# A nanobody against a CENP-V/GFA domain protein

The binder covers a mixed surface on a CENP-V/GFA domain-containing protein from Agaricomycetidae: strands bearing aliphatic side chains, bordered by short helices and loops with charged, polar and aromatic residues. Every structure and binding effect described here is computed, and however reasonable it looks, none has been measured.

Target sequence: MSALKGQCLCGQSTVTIENGENYKDQLLCHCWDCKQTSGSAFATNVIALRKDVKIEGPSIKEFKAKVPSGNIVTRVFCGTCGSALSHFSVAFGESQAVQTGNFRDFASKPITKEIWVKDRWAGIPAVPDAIQVQIE

Starting nanobody: DVQLVESGGGLVQAGGSLGLSCAASGTLSFFYIMGWYRQAPGKQREMVATSLFNGVTNYADSAKGRFTISRDNAKNTVYLQMNSLKPEDTAVYYCNYVEIVGGDESRDYWGQGTQVTVSS

Computed backbone of the complex, before any changes:
Amino acid sequence: MSALKGQCLCGQSTVTIENGENYKDQLLCHCWDCKQTSGSAFATNVIALRKDVKIEGPSIKEFKAKVPSGNIVTRVFCGTCGSALSHFSVAFGESQAVQTGNFRDFASKPITKEIWVKDRWAGIPAVPDAIQVQIE
Amino acid sequence: DVQLVESGGGLVQAGGSLGLSCAASGTLSFFYIMGWYRQAPGKQREMVATSLFNGVTNYADSAKGRFTISRDNAKNTVYLQMNSLKPEDTAVYYCNYVEIVGGDESRDYWGQGTQVTVSS
Repeated sequence: MSALKGQCLCGQSTVTIENGENYKDQLLCHCWDCKQTSGSAFATNVIALRKDVKIEGPSIKEFKAKVPSGNIVTRVFCGTCGSALSHFSVAFGESQAVQTGNFRDFASKPITKEIWVKDRWAGIPAVPDAIQVQIE
Repeated sequence: DVQLVESGGGLVQAGGSLGLSCAASGTLSFFYIMGWYRQAPGKQREMVATSLFNGVTNYADSAKGRFTISRDNAKNTVYLQMNSLKPEDTAVYYCNYVEIVGGDESRDYWGQGTQVTVSS
């Protein structure tokens, strides 16, 4: 039983994923919301059970936005340094998307899927062998 | 559209084992959750086990240690192996397929259900 531990840039917010041995890969999301919240061409995420994820610290903030579907997407971030930590909506049910850039442990884990590839930037090639999902 | 075909239900003595299968077909997303729910007479439908597309599984407390969910992504099929069955496991078991569309929408599909009856 080992936990994956991550933190925001300033260290005030921590993210812990319990049962870390179950979380062996990650995905890229090319949707525009993920680009904007990561400040890059994509986000890297792991989909984790809510019960496995602990986000703690005094600087934690949430941003809630209604998307075209009518659902509310909640994005959790550090209010001091801006690091994106996780996001979820009712569509995620028992799970949430955790931004893996905050975890050293994910540097060695393969990217096995890319989603929203219809919005991939022209200069970013597909990850070899990853499943490509258009979301359309 | 997604279609779910369930199989494997039936009558079994307490202490016995039973395996359920659910195959998804149609216009499928690669980004989906499959699982099993059950509904006993006079009770609300409850989660039994789910499998995320990345292989992570979740179990209800009543199922832990006795039931195992597994998944064959190539066949878009989810299995529920039920061991050490008890009369209180008697219920209609429903396959559930949930796809996440656009990263923030979901579409739920349900099977017709298969009866599991555990006799004492």

Numbering is sequential along each chain and follows no antibody scheme. Each mutant is compared with its parent, the best design up to that point.

## CDR1 and CDR2 on the target's strands

F30→Q in CDR1 with N58→Y in CDR2 is predicted to bind worse. In the parent, F30 rests on target I131 and V133, while N58 lies against target L49 and hydrogen-bonds to K51 and E94. The mutant cannot be placed reliably, and either substitution could be responsible.

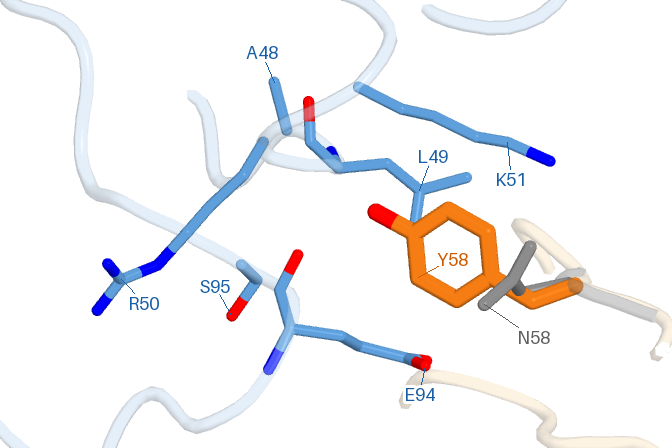
N58→Y, overlaid on the parent's pose near target L49, K51 and E94, with the old side chain gray, the new one orange and target residues blue. Dashes in these pictures mark polar contacts in a single prediction; the text follows the consensus of the predictions, so the two can differ.

F30→M alone is also predicted to bind worse, with an uncertain pose. Methionine is still hydrophobic, so target I131 and V133 may prefer a flat, rigid ring to a flexible chain.

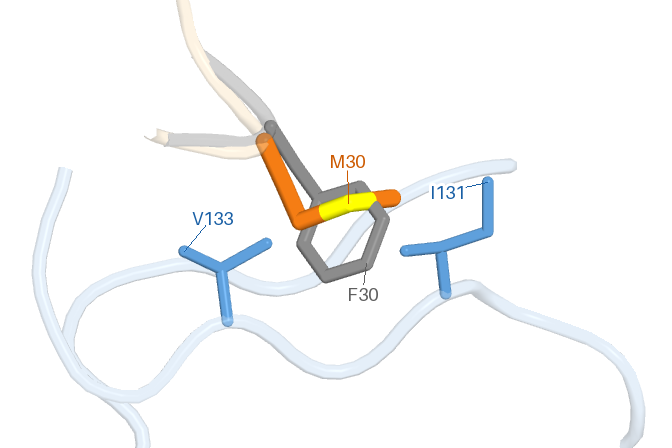
F30→M beside target I131 and V133.

With F53→K in CDR2, predicted binding is worse. The parent's ring lies against target I47 and K113. No dependable pose emerges, but lysine would plausibly give up nonpolar packing and bring a positive charge close to another.

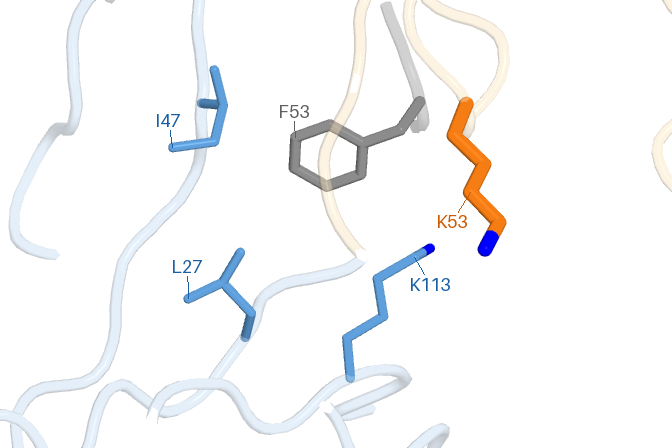
F53→K on the parent's pose, near target L27, I47 and K113.

## CDR3 and its partners in the other loops

Pairing F30→S with E105→L in CDR3 gives a mutant predicted to bind worse. Serine removes the ring that covers target I131 and V133, and leucine replaces a polar neighbour of target S69. The pose is unresolved, and the two effects cannot be separated.

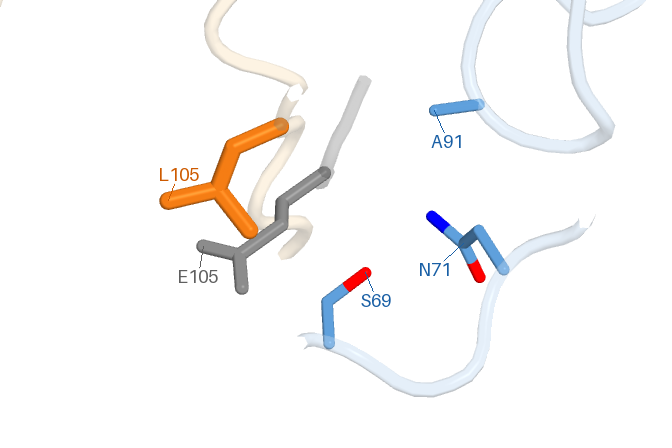
E105→L near target S69, N71 and A91.

T50→I in CDR2, together with I100→V, V101→A and G103→E in CDR3, is predicted to bind worse. Isoleucine cannot supply threonine's side-chain hydrogen bond to target E94. The original CDR3 residues only graze target A91, I135 and F92, respectively, and without a reliable mutant pose the cause stays open.

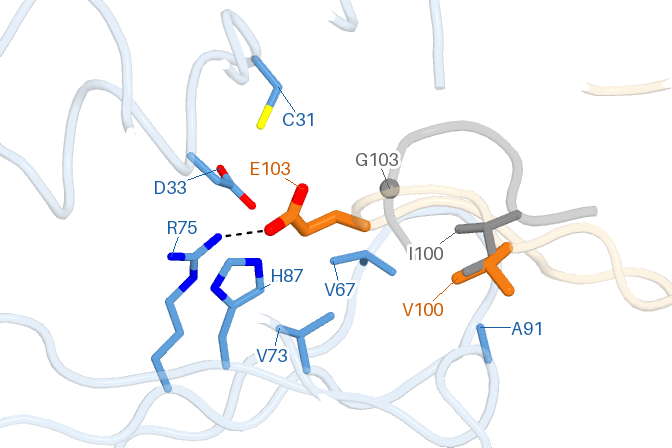
G103→E and I100→V, with target D33, R75 and A91.

Predicted binding is worse for D104→N in CDR3. The aspartate sits against target V67 and V73, and its backbone hydrogen-bonds to N71. Asparagine is nearly the same size, which suggests that the charge matters, although the mutant's placement is too uncertain to show how.

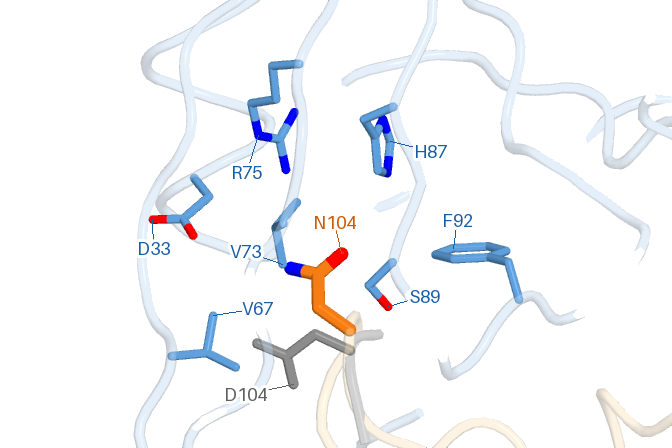
D104→N among target V67, V73, R75 and H87.

S106→P in CDR3 is predicted to bind better, and this mutant becomes the parent. Serine touches target A91, whereas proline also reaches F92. Elsewhere, binder F30, L52 and D104 gain packing against target K113, I47 and D33, respectively, while binder N58 loses its hydrogen bond to E94. Proline's nonpolar ring and restricted backbone may suit this version of the loop.

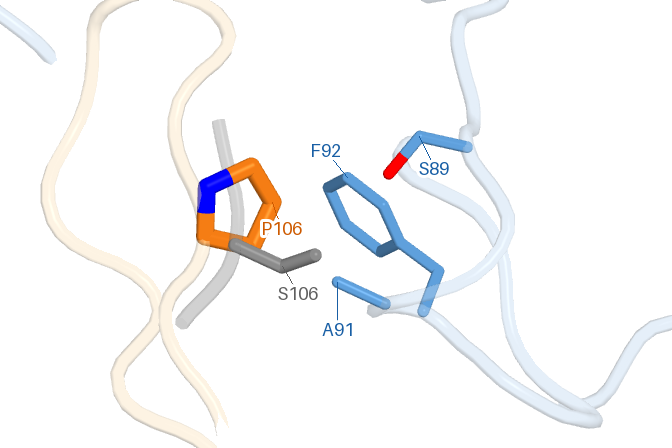
S106→P near target A91 and F92, with the old binder overlaid on the new pose.

The CDR3 set V98→H, G102→S, G103→R and P106→S is predicted to bind far better, and all four are carried forward. H98 hydrogen-bonds to the backbone of target A91, which valine only brushes. In place of loosely engaged glycines, S102 packs against target W116, and R103 forms a salt bridge with target D33 and a backbone hydrogen bond to S89. The restored S106 keeps target A91 but gives up F92.

The pose also shifts. Binder F31 gains target I115, and binder I33 and T50 engage E94, while F30 leaves target K113 and Y32 leaves L27 and I47. The new polar contacts plausibly anchor CDR3, but no single substitution can take the credit.

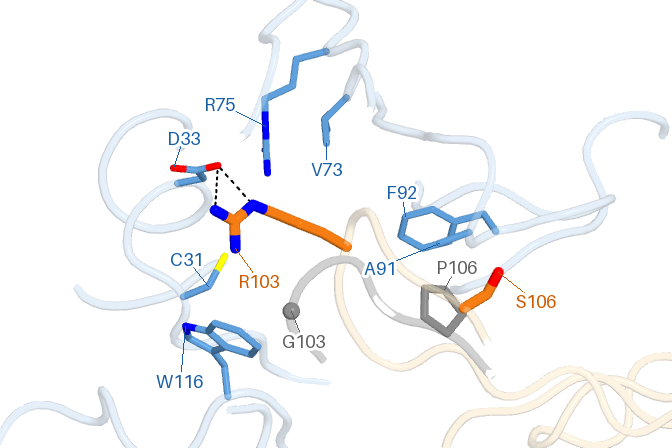
G103→R and P106→S near target D33, A91 and F92, with the old binder overlaid on the new pose.

## Around target I115 and A91

F31→R in CDR1 with V101→W in CDR3 is predicted to bind far worse. F31 covers target I47, I115 and I135, and arginine trades that packing for a hydrogen bond to the backbone of E136. Tryptophan merely skims target E136, much as valine skims I135, and binder R103 loses its packing against D33. Placing a charge on a hydrophobic patch is a likely cost.

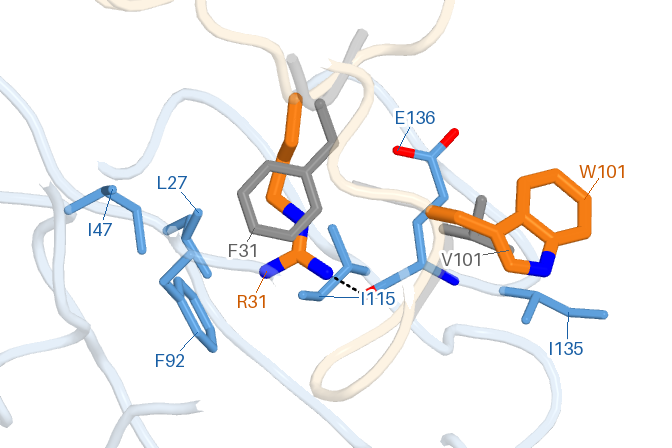
F31→R and V101→W, with target I47, I115, I135 and E136.

On its own, H98→I makes predicted binding far worse. The hydrogen bond to the backbone of target A91 disappears, and isoleucine finds no lasting contact. Binder I33 and I100 also lose target E94 and A91, although D104 gains N71. This supports a need for a hydrogen-bonding side chain at position 98.

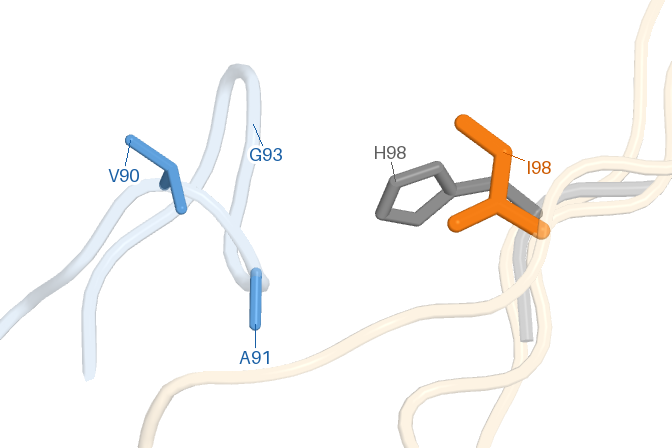
H98→I beside target V90, A91 and G93.

The mutant carrying F31→L and R103→H is predicted to bind better and becomes the parent. L31 keeps target I115 and touches E136, letting go of I47 and I135. H103 retains the backbone hydrogen bond to target S89 and rests against C31 instead of pairing with D33. The salt bridge therefore seems dispensable, but the contacts do not readily explain the gain.

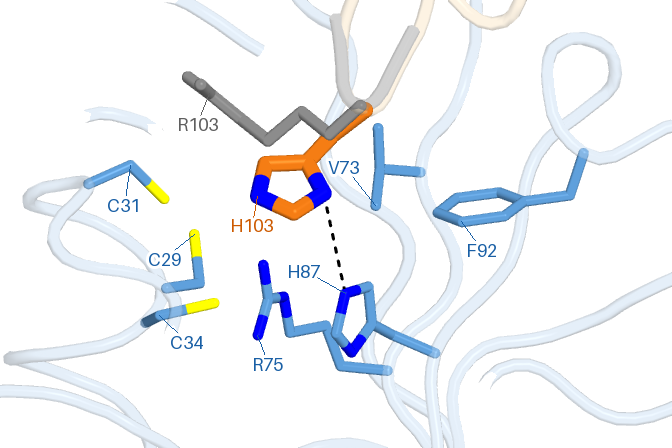
R103→H near target C29, C31, C34 and R75.

S106→L is predicted to bind far worse. Serine fits against target A91, whereas leucine makes only glancing contact with N71, V90 and A91. Binder N54 and N58 lose hydrogen bonds to target I47 and K51, and S102 leaves W116, despite new packing against target K113 and K51. The bulkier side chain may displace the binder enough to disturb distant contacts.

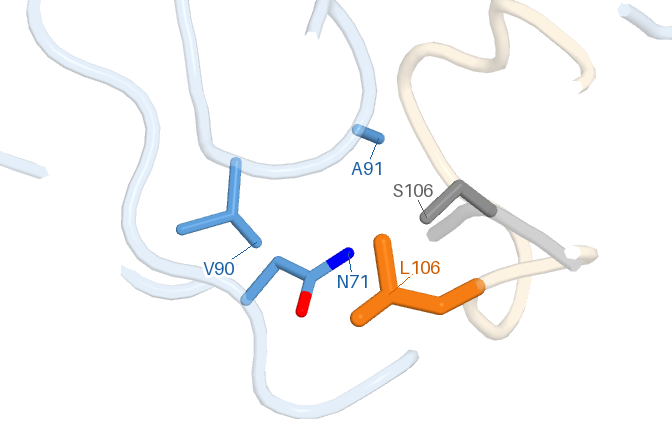
S106→L beside target N71, V90 and A91.

Far worse binding is predicted for H98→F with E105→P, and the mutant has no trustworthy pose. Phenylalanine keeps a ring but cannot make histidine's hydrogen bond to target A91. Proline replaces the glutamate lying against target S69 and may also distort the loop.

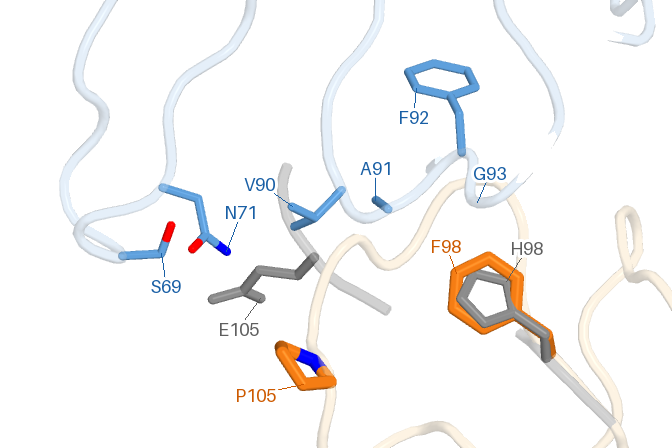
H98→F and E105→P on the parent's pose, near target S69 and A91.

## The strand surface and its charged rim

S29→V, F30→L and L31→K in CDR1, combined with F53→W, are predicted to make the nanobody bind far worse. In the parent, S29 hydrogen-bonds to target E136, F30 and L31 cover I131, V133 and I115, and F53 meets I47 and K113. Lost hydrogen bonding, added charge or altered shape could each contribute, and the modelled complex is too uncertain to distinguish them.

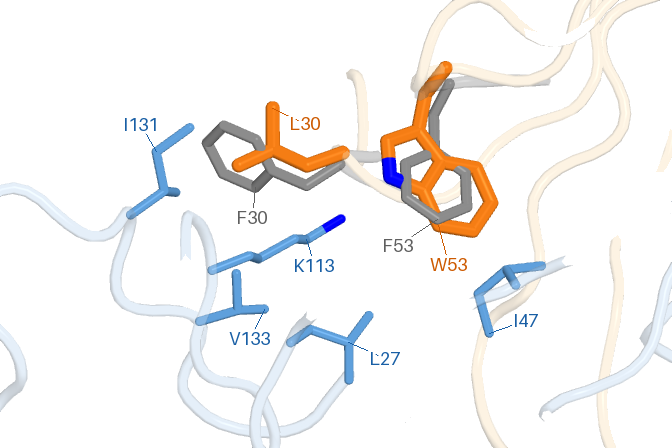
F30→L and F53→W, with target I47, K113, I131 and V133.

Combining F30→L with T50→K, T57→V and N58→K in CDR2 also gives far worse predicted binding, with no settled pose. Parent T57 hardly meets target L49, but T50 and N58 both hydrogen-bond to E94, and N58 also bonds to K51. Although lysines complement the charge of E94, they may be too long here or be repelled by K51. Losing the F30 ring may add to the cost.

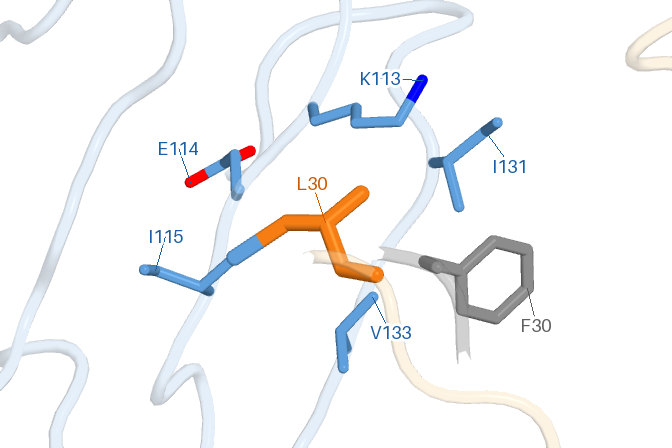
F30→L near target I115, I131 and V133.

## The C-terminal side of CDR3

In the current parent, S106→P is predicted to bind worse. Proline now touches only target A91, as serine does. Binder I100 and S102 gain target F92 and V101 gains E136, but S102 loses W116, H103 loses its bond to S89, and D104 leaves V67. The same substitution was favoured before CDR3 was remodelled, so its effect appears to depend on the surrounding loop.

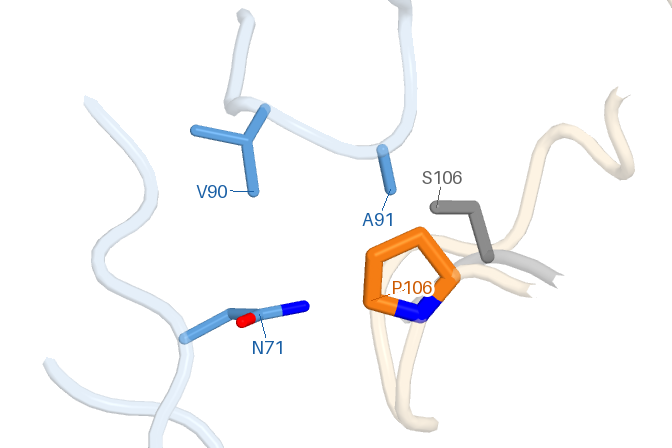
S106→P beside target N71, V90 and A91.

D108→E leaves predicted binding about the same, and the parent is kept. Neither acid makes a persistent contact with the target, consistent with a position that tolerates a slightly longer side chain.

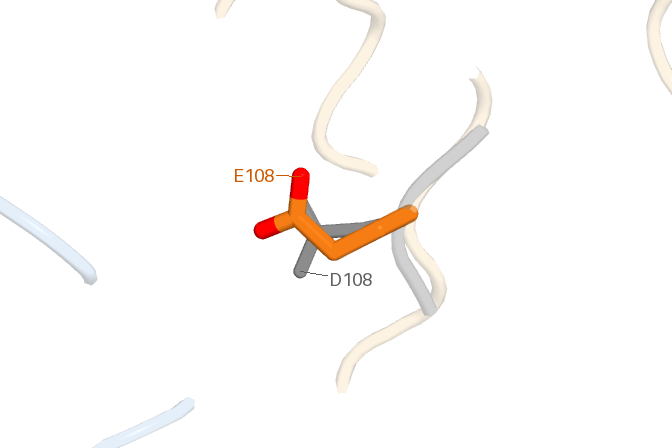
D108→E, with no target residue close enough to draw.

The E105→G mutant is predicted to bind worse. Glutamate's contact with target S69 is lost and glycine scarcely reaches A91, although binder I100 gains target F92. Reduced packing and a more flexible backbone are both plausible causes.

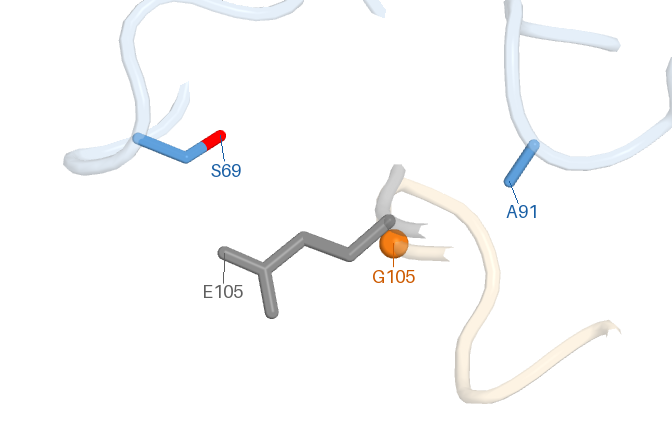
E105→G near target S69 and A91.

## The whole interface

The best design differs from the start by F31→L, V98→H, G102→S and G103→H, and is predicted to bind far better than the starting nanobody, in a confidently modelled pose.

Final sequence: DVQLVESGGGLVQAGGSLGLSCAASGTLSFLYIMGWYRQAPGKQREMVATSLFNGVTNYADSAKGRFTISRDNAKNTVYLQMNSLKPEDTAVYYCNYHEIVSHDESRDYWGQGTQVTVSS

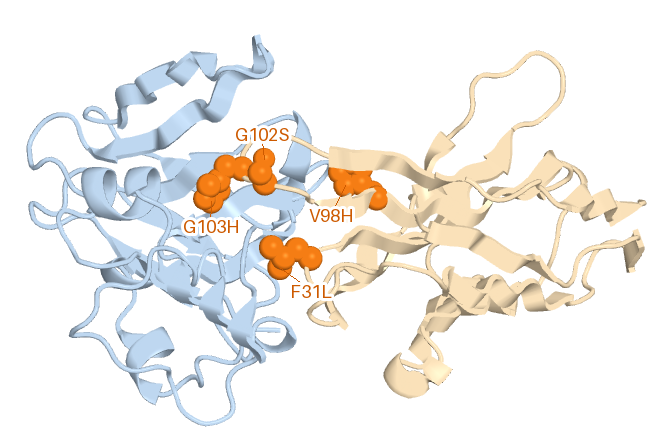
The final complex, with the target pale blue, the binder pale orange and the side chains that differ from the start as orange spheres.

The predictions favor hydrophobic cover over the target's strands: phenylalanine at binder 30 against I131 and V133, phenylalanine at 53 against I47 and K113, and a nonpolar residue such as leucine at 31 against I115. At the rim, the best design keeps short polar side chains, with binder T50, N54 and N58 bonding to target E94, the I47 backbone and K51.

In CDR3, they favor histidine at 98 to reach the backbone of target A91, aspartate at 104 and glutamate at 105. Serine at 102 against target W116 and histidine at 103 against C31 fit well, though both arrived with other substitutions. In this loop, position 106 is best left as serine.

The clearest things to avoid are methionine at 30, lysine at 53, a nonpolar residue at 98, asparagine at 104, glycine at 105 and leucine's bulk at 106. Positive charges at 31, 50 and 58 also look unfavorable, though that evidence comes only from combined substitutions.